# Mutating an antibody against an ATP synthase delta/epsilon domain protein

The target is the ATP synthase F1 complex delta/epsilon subunit N-terminal domain-containing protein from the Parcubacteria group.

Target sequence (residues named without a prefix): MSSELQLKIISLKEVVYNDYVDSVTLPTKAGEITVLPHHAPLISHLAKGTLRARRRGSEGHPKAFDIQGGFMEITSNSRLTVLLG

Starting antibody Fv (heavy chain H: and light chain L:, each numbered sequentially): VH: QVQLVQSGAEVKKPGASVKVSCKGSGYTFKNDFIHWVRQAPGQRLEWIGEIRLNSGRSRYNQKFKGRVTLTVDISASTAYMELSSLRSEDTAVYYCARFSGLIFDSDIWGQGTLVTVSS VL: DVVMTQSPLSLPVTPGEPASISCRSSQSLLLLFEFNMLNWYLQKPGQSPQLLIYGASNRASGVPDRFSGSGSGTDFTLKISRVEAEDVGVYYCMQDLQEPDTFGQGTKVEIK

Backbone model:
């Protein structure tokens, strides 16, 4: 299955994070959402809060990012791109 | 200086498998993705898939699903692409690459590995 | 899959002449209202592809400023202001928005 969720976080023309993850929880202006593989396409405005990226097993530990806002886009190929504002 | 060095040319019969290696040198082979791309004679480049080096997790072009397997040996700084059930249309040069991504200003490509499938 | 269509497919040029290559995608490559997920590559004879332009308009490291990219959404252009002998080869556009990544047919640039 080619459904690995890829999270890419971009800030100030720098890629801050780029990896496969199992899920991402994000604070959006419309509420907190959790993105899994195969999530439908979505563009949303991010609120201030904590973005959490979860990887299970031996691949690592949860990764957290405190954010002031920004934008996110999920494309149909299980890619989540976050632009921090 | 980062380089990707691939294994040598292969000649295979239809139905066989081929495994191409891609060794990184000049850096720690950890926090990257390796992409695999092929080019049949006179044809455009075709993306095969990508693998995350630190976990071995991968994504594939669905066109190749069931026939391609990407793997990595982190301790050897080497990625592998195995293509099974070979057909004559699989004759191509196979490349591994580390894309710098949309924002970053350079790629690194292996030299290519010619795989010839002939009866 | 996103279809990438280049024109022309063959481009003979005289050294010192400008060159222009068009790339059109079957759907928009714009991500987050900001990023055009479109790259240009040059494959010189006998060599691996090399990145020229990323994000539609940004020159890759070491690429001369005679190369420029422009466009947004579905229509993109690579320009060479003055073609030099070392610029011969096949130019490809590639999209990296939708899986699978896809390439154009290539434009062969050669000295006439």
């Amino acid at each position: 299955m080619s459904s690995e969720l890829q999270l890419k976080i971009i800030s100030l023309k720098e890629v801050v994070y780029n990896d496969y993850v199992d899920s991402v929880t994000l604070p959006t202006k419309a509420g907190e959402i959790t993105v899994l593989p195969h999530h439908a396409p979505l563009i949303s405005h991010l609120a201030k809060g904590t973005l959490r990226a979860r990887r299970r097993g031996s691949e690592g530990h949860p990764k957290a990012f405190d954010i002031q806002g920004g934008f996110m886009e999920i494309t149909s190929n299980s890619r989540l791109t976050v632009l921090l504002g | 200086q980062v380089q990707l060095v691939q294994s040598g040319a292969e000649v295979k019969k239809p139905g066989a498998s081929v495994k191409v290696s891609c060794k990184g040198s000049g850096y720690t082979f950890k926090n990257d993705f390796i992409h695999w791309v092929r080019q049949a004679p006179g044809q455009r480049l075709e993306w095969i898939g990508e693998i995350r080096l630190n976990s071995g997790r991968s994504r594939y072009n669905q066109k190749f699903k069931g026939r391609v397997t990407l793997t990595v040996d982190i301790s050897a700084s080497t990625a592998y692409m195995e293509l099974s059930s070979l057909r004559s249309e699989d004759t191509a040069v196979y490349y591994c690459a580390r894309f710098s991504g949309l924002i970053f200003d350079s790629d690194i490509w292996g030299q290519g590995t010619l795989v010839t499938v002939s009866s | 899959d996103v279809v990438m269509t280049q024109s022309p497919l063959s481009l003979p040029v005289t050294p010192g002449e400008p060159a222009s290559i068009s790339c059109r995608s079957s759907q928009s490559l714009l991500l987050l209202f900001e990023f055009n997920m479109l790259n240009w590559y040059l494959q010189k004879p006998g060599q691996s592809p090399q990145l020229l332009i990323y994000g539609a308009s940004n020159r890759a490291s070491g690429v001369p400023d005679r190369f420029s990219g422009s466009g947004s959404g579905t229509d993109f252009t690579l320009k060479i202001s003055r073609v030099e002998a070392e610029d011969v080869g096949v130019y490809y556009c590639m999209q990296d928005l939708q899986e699978p990544d896809t390439f154009g047919q290539g434009t062969k640039v050669e000295i006439k």

All structures and outcomes here are computed predictions, not measurements, and real binding may differ.

## Variant 1: H:I103L and L:L32G

The calculation strongly disfavors H:I103L with L:L32G relative to the starting design, which remains our template, the best design so far. In the template, H:Ile103 in CDR-H3 rests against Lys13. L:Leu32 in CDR-L1 nestles among Phe71, Met72, Glu73 and Thr81, and its backbone hydrogen-bonds to Glu73. The variant has no reliable pose, perhaps because glycine removes that packing and loosens the loop.

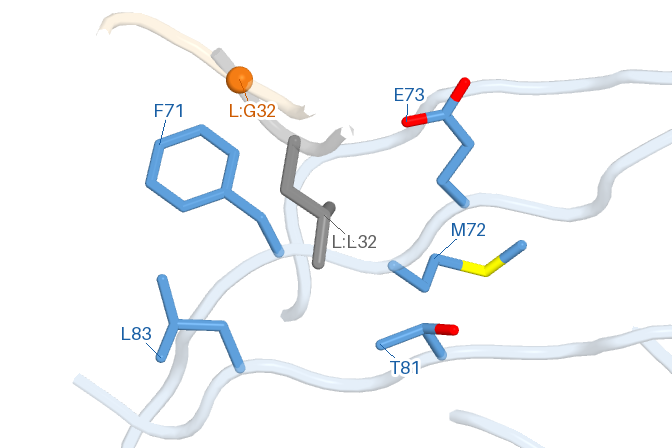
L:L32G overlaid on the template's pose near Phe71, Met72, Glu73 and Thr81, with the old side chain gray, the new residue orange and target residues blue. Throughout, dashed lines are the polar contacts of just the one model drawn; some don't hold up in repeat predictions, and the text doesn't count them.

## Variant 2: H:R57T and H:F104W

H:R57T with H:F104W is also heavily disfavored. H:Arg57 in CDR-H2 lies against Tyr20 and forms salt bridges with Glu4 and Asp22, while H:Phe104 in CDR-H3 touches Val15. A short, neutral threonine cannot replace those bridges, and tryptophan needs more room. Either could explain why the antibody is no longer placed with confidence.

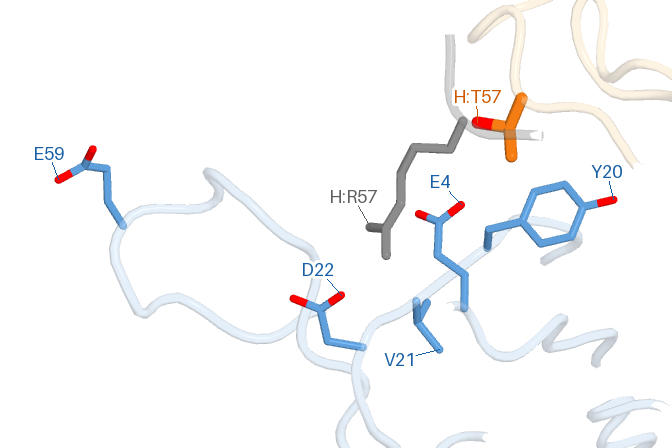
H:R57T with the target's Glu4, Tyr20 and Asp22.

## Variant 3: H:R59E and L:D96S

Combining H:R59E and L:D96S is disfavored by a wide margin, and the pose becomes uncertain. H:Arg59 in CDR-H2 packs against Glu4 and Tyr20 and has hydrogen bonds to Gln6, Tyr20 and the Asn77 backbone. Glutamate is shorter and may be repelled by Glu4. L:Asp96 in CDR-L3 bonds to Arg79 through its backbone, which serine could in principle still do.

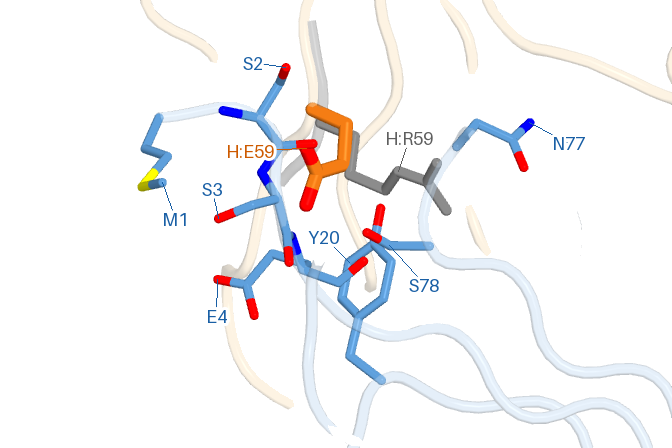
H:R59E overlaid on the template's pose, near Glu4, Tyr20 and Asn77.

## Variant 4: H:L102K and L:D101E

The calculation favors H:L102K with L:D101E, and both enter the template. Neither leucine nor lysine at H:102 in CDR-H3 keeps a steady contact, and either acid at L:101 in CDR-L3 only grazes Arg79. Elsewhere, H:Arg59 gains a hydrogen bond to Ser2, but the contacts do not really explain the improvement.

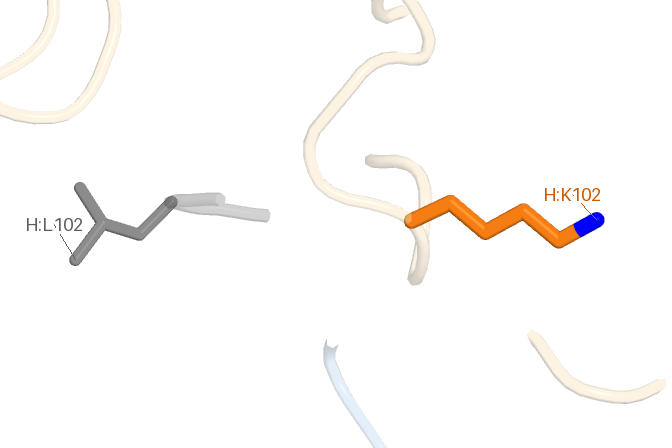
H:L102K, with the old binder overlaid on the new pose and no target residue close enough to draw.

## Variant 5: H:N54R, H:S58Q, H:G101F and L:F33L

Together, H:N54R, H:S58Q, H:G101F and L:F33L are sharply disfavored. In the template's CDR-H2, H:Asn54 hydrogen-bonds to Asp19 and H:Ser58 skims Glu4 and Tyr20. H:Gly101 in CDR-H3 just reaches Val15, and L:Phe33 in CDR-L1 leans on Ile43. All three heavy-chain mutations add bulk, so crowding is plausible, but there is no dependable pose in which to check it.

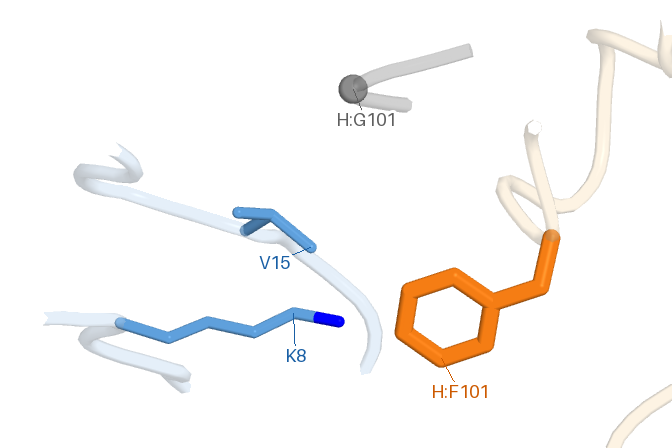
H:G101F overlaid on the template's pose, beside Lys8 and Val15.

## Variant 6: H:R52K and L:F35I

H:R52K plus L:F35I is strongly disfavored, leaving the complex unresolved. H:Arg52 in CDR-H2 lies along Asp19 and Tyr20, with a salt bridge to Asp19 and a hydrogen bond to the Asn18 backbone. L:Phe35 in CDR-L1 covers Leu83. Lysine keeps the charge and isoleucine stays hydrophobic, but both change shape, and this pair cannot tell us which matters.

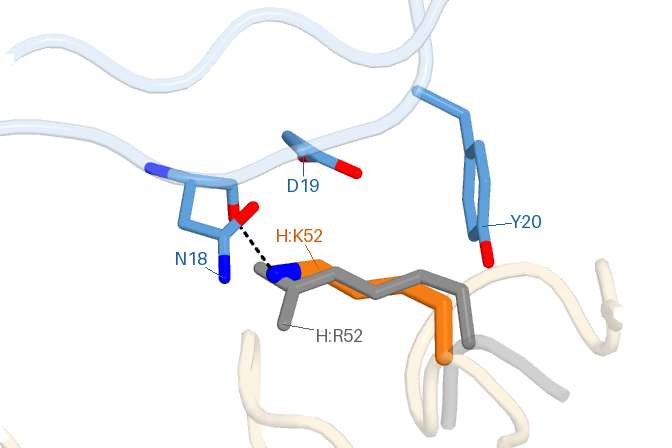
H:R52K beside Asn18, Asp19 and Tyr20.

## Variant 7: H:F104G and L:E99Y

The calculation is about neutral toward H:F104G with L:E99Y, so the template stays. Glycine gives up the contact that H:Phe104 makes with Lys13 in this template. In CDR-L3, L:Glu99 touches only Asn77, whereas tyrosine packs against Gln6, Asn77 and Arg79 and hydrogen-bonds to Gln6 and, through its backbone, Asn77. L:Leu97 gains a backbone bond to Arg79, while the heavy chain loses bonds to Met1 and Ser78. Gains and losses may cancel.

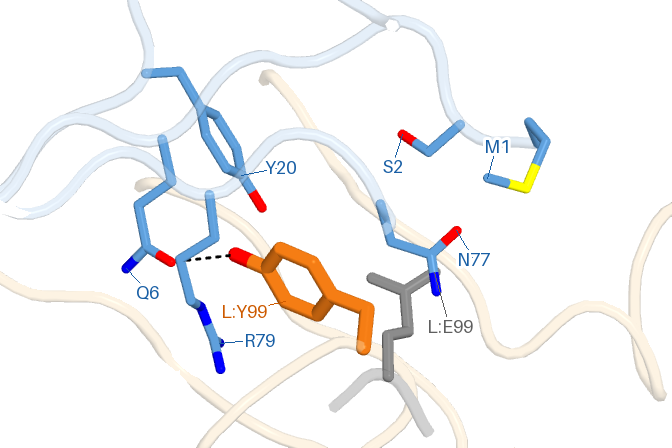
L:E99Y among Gln6, Tyr20, Asn77 and Arg79.

## Variant 8: H:R57Y and L:Q98T

Pairing H:R57Y with L:Q98T is heavily disfavored and yields no trustworthy pose. Tyrosine offers a packing surface but lacks the charge that H:Arg57 presents to Glu4 and Asp22. In CDR-L3, threonine may be too short to keep the hydrogen bond from L:Gln98 to Ser76.

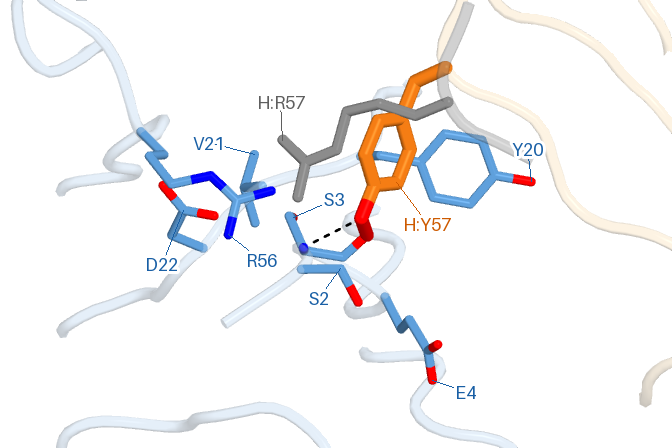
H:R57Y with Glu4, Tyr20, Asp22 and Arg56.

## Variant 9: L:L31N and L:D96I

L:L31N with L:D96I is strongly disfavored. L:Leu31 in CDR-L1 sits against Glu73 and Thr81, and in this template L:Asp96 has a salt bridge to Arg79 as well as its backbone bond. The mutations make a packing residue polar and a charged one hydrophobic. Either mismatch might account for the uncertain placement of the antibody.

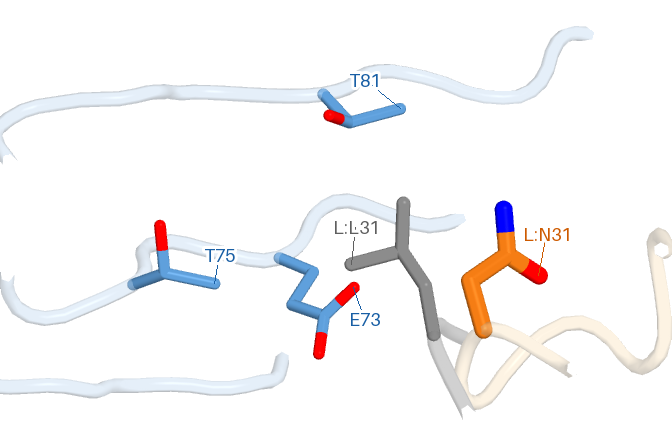
L:L31N near Glu73, Thr75 and Thr81.

## Variant 10: H:F33M and L:L31S

The calculation sharply disfavors H:F33M with L:L31S and settles on no clear pose. H:Phe33 in CDR-H1 sets its ring against Asn18 and Tyr20, a flat surface that flexible methionine may imitate poorly. Serine, like asparagine before it, takes away the hydrophobic bulk that L:Leu31 brings to Glu73 and Thr81.

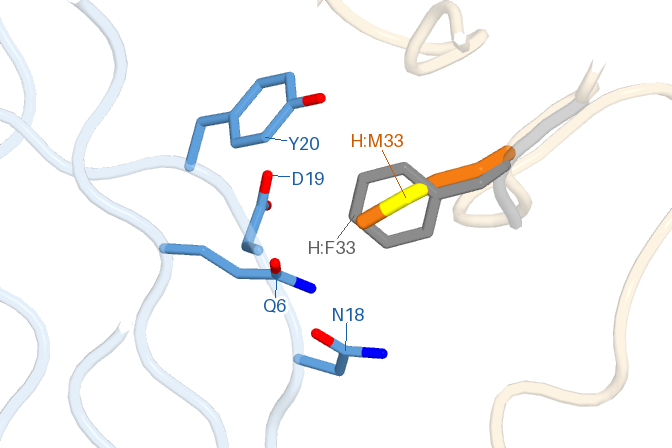
H:F33M overlaid on the template's pose, near Asn18, Asp19 and Tyr20.

## Variant 11: H:E50K and H:R52K

The CDR-H2 pair H:E50K and H:R52K is disfavored by a large margin. H:Glu50 both touches and hydrogen-bonds to Tyr20, next to where H:Arg52 pairs with Asp19. Lysine at H:50 turns a hydrogen-bond acceptor into a donor and adds positive charge to an already basic loop. That is a plausible cause, though the pose is too uncertain to confirm it.

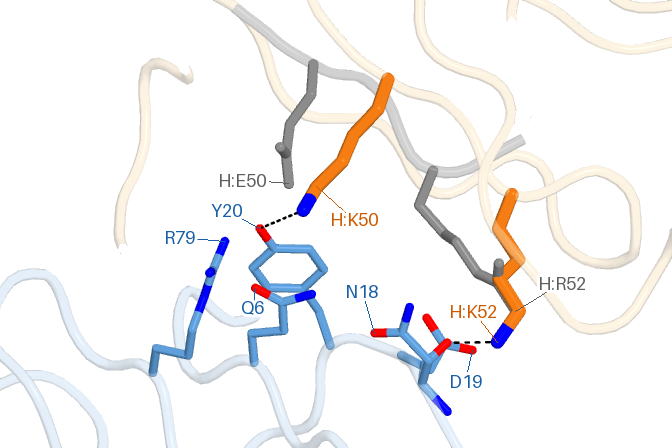
H:R52K and H:E50K with Asn18, Asp19, Tyr20 and Arg79.

## Variant 12: H:E50Y, H:R57K, H:S58K and L:L32I

H:E50Y, H:R57K, H:S58K and L:L32I are strongly disfavored as a set, with no convincing complex. They replace the acid bonded to Tyr20, shorten the side chain bridging Glu4 and Asp22, and add a charge where serine hardly meets the target. Isoleucine also branches closer to the backbone than L:Leu32 and may fit less well against Phe71 and Met72. These effects cannot be separated.

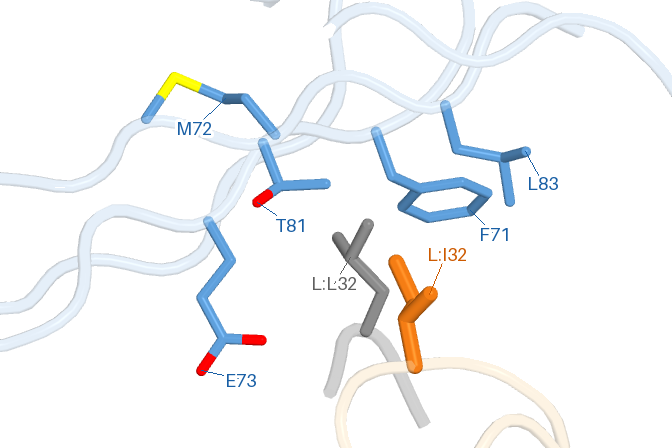
L:L32I overlaid on the template's pose, among Phe71, Met72, Glu73 and Thr81.

## Variant 13: H:R52K, H:F104G, L:Q98E and L:E99Y

H:R52K, H:F104G, L:Q98E and L:E99Y are favored by the calculation, and all four are carried forward. H:Lys52 keeps arginine's bond to the Asn18 backbone and its packing against Asp19 and Tyr20, but loses the salt bridge. H:Gly104 lets go of Lys13. L:Glu98 touches Thr75 and Ser76 and bonds to the Ser76 backbone in place of glutamine's bond to that residue. L:Tyr99 again extends beyond Asn77 to Gln6 and Arg79.

Variant 7 was about level with only H:F104G and L:E99Y, so one or both of the added mutations appear to tip the balance. Lysine at H:52 is tolerated here, which casts suspicion on its earlier partners, L:F35I and H:E50K.

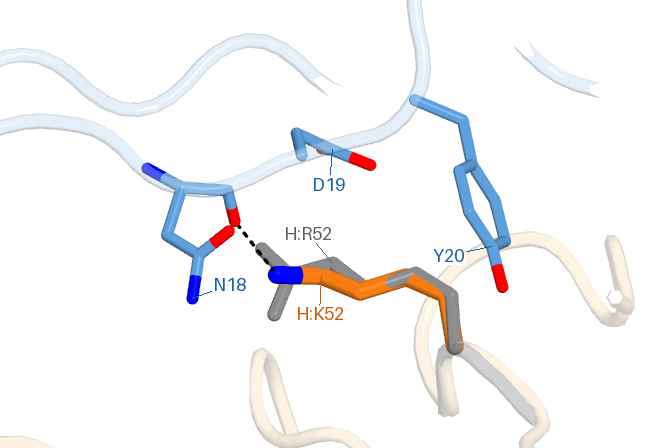
H:R52K with the target's Asn18, Asp19 and Tyr20.

## Variant 14: H:R57Y, L:L31F, L:D96K and L:L97K

Against the new template, H:R57Y, L:L31F, L:D96K and L:L97K are heavily disfavored, and no reliable pose emerges. Glu4 and Asp22 again lose their positive partner, and a larger ring must fit beside Glu73 and Thr81. L:Asp96 pairs with Arg79, while neighboring L:Leu97 touches Thr75 and bonds to Arg79 through its backbone. Two lysines here may repel that arginine.

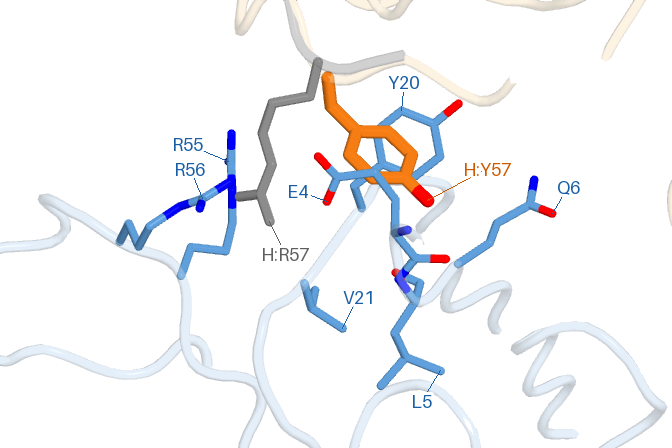
H:R57Y overlaid on the template's pose, near Glu4, Tyr20, Arg55 and Arg56.

## Variant 15: L:M37L and L:E101D

The calculation disfavors L:M37L with L:E101D. Position L:37 in CDR-L1 has no steady target contact either way. L:Glu101, however, now forms a salt bridge with Arg79, which the shorter aspartate loses. The L:Asp96 bridge goes too, as does the packing of H:Arg59 against Glu4 and Tyr20. A new bridge from H:Lys52 to Asp19 and a backbone bond from H:Gly101 to Val15 apparently do not compensate. Reach toward Arg79 probably matters, although L:M37L could act indirectly.

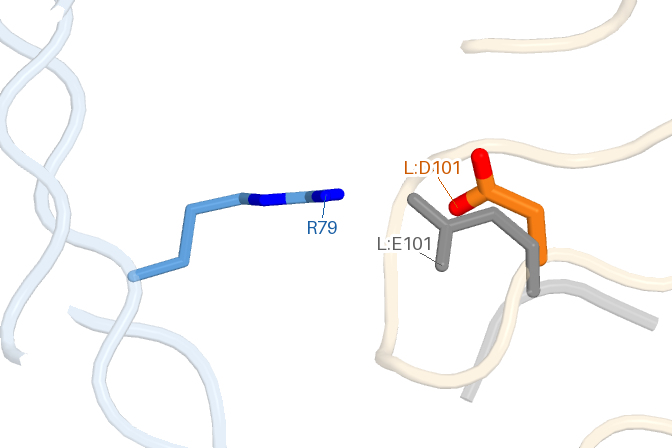
L:E101D beside Arg79.

## Variant 16: L:E34K and L:L97Y

L:E34K with L:L97Y is favored and becomes the template. L:Tyr97 preserves leucine's contact with Thr75 and backbone bond to Arg79, and adds a hydrogen bond to Glu73, a natural partner for its hydroxyl. Position L:34 in CDR-L1 only brushes Leu83 before and after. Meanwhile, L:Asp96 loses its salt bridge and L:Glu98 loosens from Thr75 and Ser76. The new bond is a tempting explanation, but the charge reversal at L:34 may contribute.

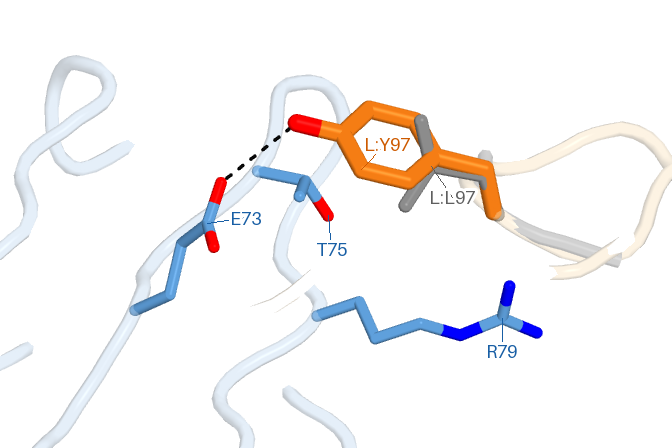
L:L97Y with Glu73, Thr75 and Arg79.

## Variant 17: H:K52R, L:L32A, L:E98Q and L:Y99E

The reversions H:K52R, L:E98Q and L:Y99E, joined by L:L32A, are strongly disfavored. L:Ala32 keeps the backbone bond to Glu73 and touches Leu83, but loses leucine's packing against Phe71, Met72, Glu73 and Thr81. L:Glu99 holds only Asn77, abandoning Gln6 and Arg79, and L:Tyr97 loses its bond to Arg79. Position L:98 stays marginal. H:Arg52 trades the Asn18 bond for the Asp19 salt bridge and comes near the like-charged Arg55. Lost light-chain packing is a likely contributor to the drop.

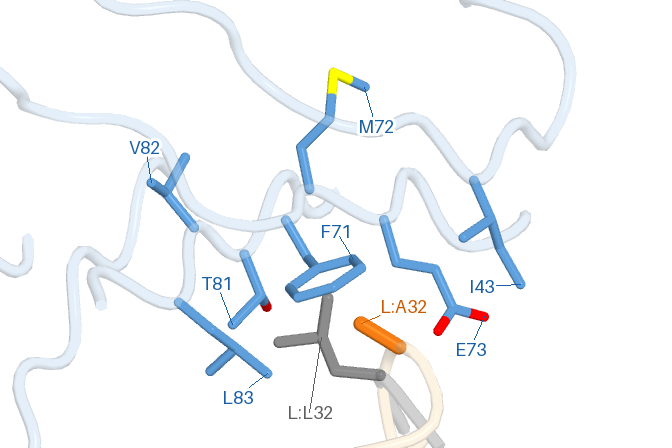
L:L32A among Phe71, Met72, Glu73, Thr81 and Leu83.

## Variant 18: H:R59H and L:Y97N

The calculation heavily disfavors H:R59H with L:Y97N and cannot place the antibody confidently. H:Arg59 lies against Tyr20 and Asn77 and hydrogen-bonds to the backbones of Glu4 and Asn77, a span that histidine probably cannot cover. Asparagine likewise may fall short of Glu73 and offers Thr75 less surface than tyrosine does.

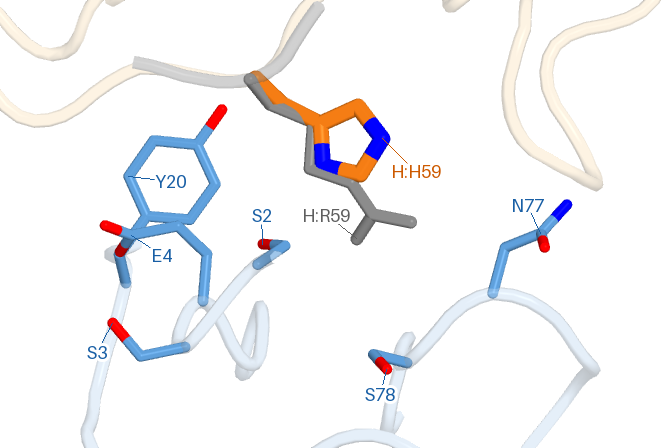
H:R59H near Glu4, Tyr20, Asn77 and Ser78.

## The final design

Variant 16 is the best overall, and the calculation strongly favors it over the start, with a confidently predicted interface. It carries H:R52K, H:L102K, H:F104G, L:E34K, L:L97Y, L:Q98E, L:E99Y and L:D101E.

Final sequence: VH: QVQLVQSGAEVKKPGASVKVSCKGSGYTFKNDFIHWVRQAPGQRLEWIGEIKLNSGRSRYNQKFKGRVTLTVDISASTAYMELSSLRSEDTAVYYCARFSGKIGDSDIWGQGTLVTVSS VL: DVVMTQSPLSLPVTPGEPASISCRSSQSLLLLFKFNMLNWYLQKPGQSPQLLIYGASNRASGVPDRFSGSGSGTDFTLKISRVEAEDVGVYYCMQDYEYPETFGQGTKVEIK

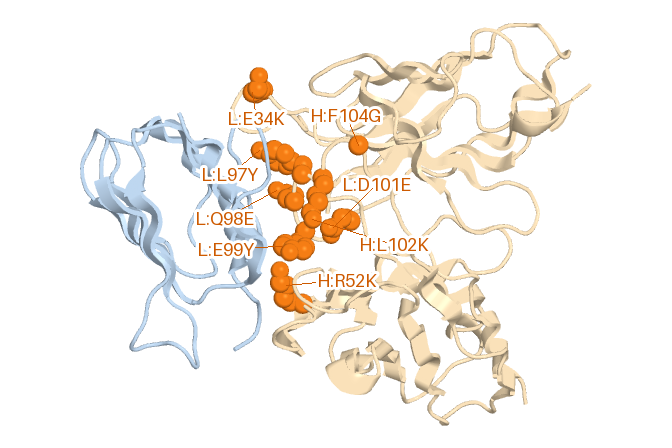
The whole final complex, with the target pale blue, the binder pale orange and side chains that differ from the start as orange spheres.

## What this target wants from a binder

Every variant combines mutations, so preferences at single positions are inferences. On the heavy chain, the predictions favor surrounding the target strand from Asn18 to Tyr20 with an aromatic ring at H:33, an acid at H:50 and a positive side chain at H:52, lysine in the best design. They also favor arginine at H:57, to pair with Glu4 and Asp22, and at H:59, to reach the target backbone. The ring at H:104 appears dispensable, at least alongside L:Tyr99.

In CDR-L1, they favor hydrophobic packing: leucines at L:31 and L:32 against the patch around Phe71, Glu73 and Thr81, and phenylalanines at L:33 and L:35 against Ile43 and Leu83. In CDR-L3, they favor tyrosines that both pack and hydrogen-bond, L:97 toward Glu73 and L:99 toward Gln6, with L:Asp96 and L:Glu101 supplying negative charge near Arg79.

The predictions argue against shrinking or reshaping L:Leu32, making L:31 polar, replacing H:Glu50, H:Arg57 or H:Arg59, and placing lysines beside Arg79. The favored variants leave these anchors intact and add contacts mainly through CDR-L3.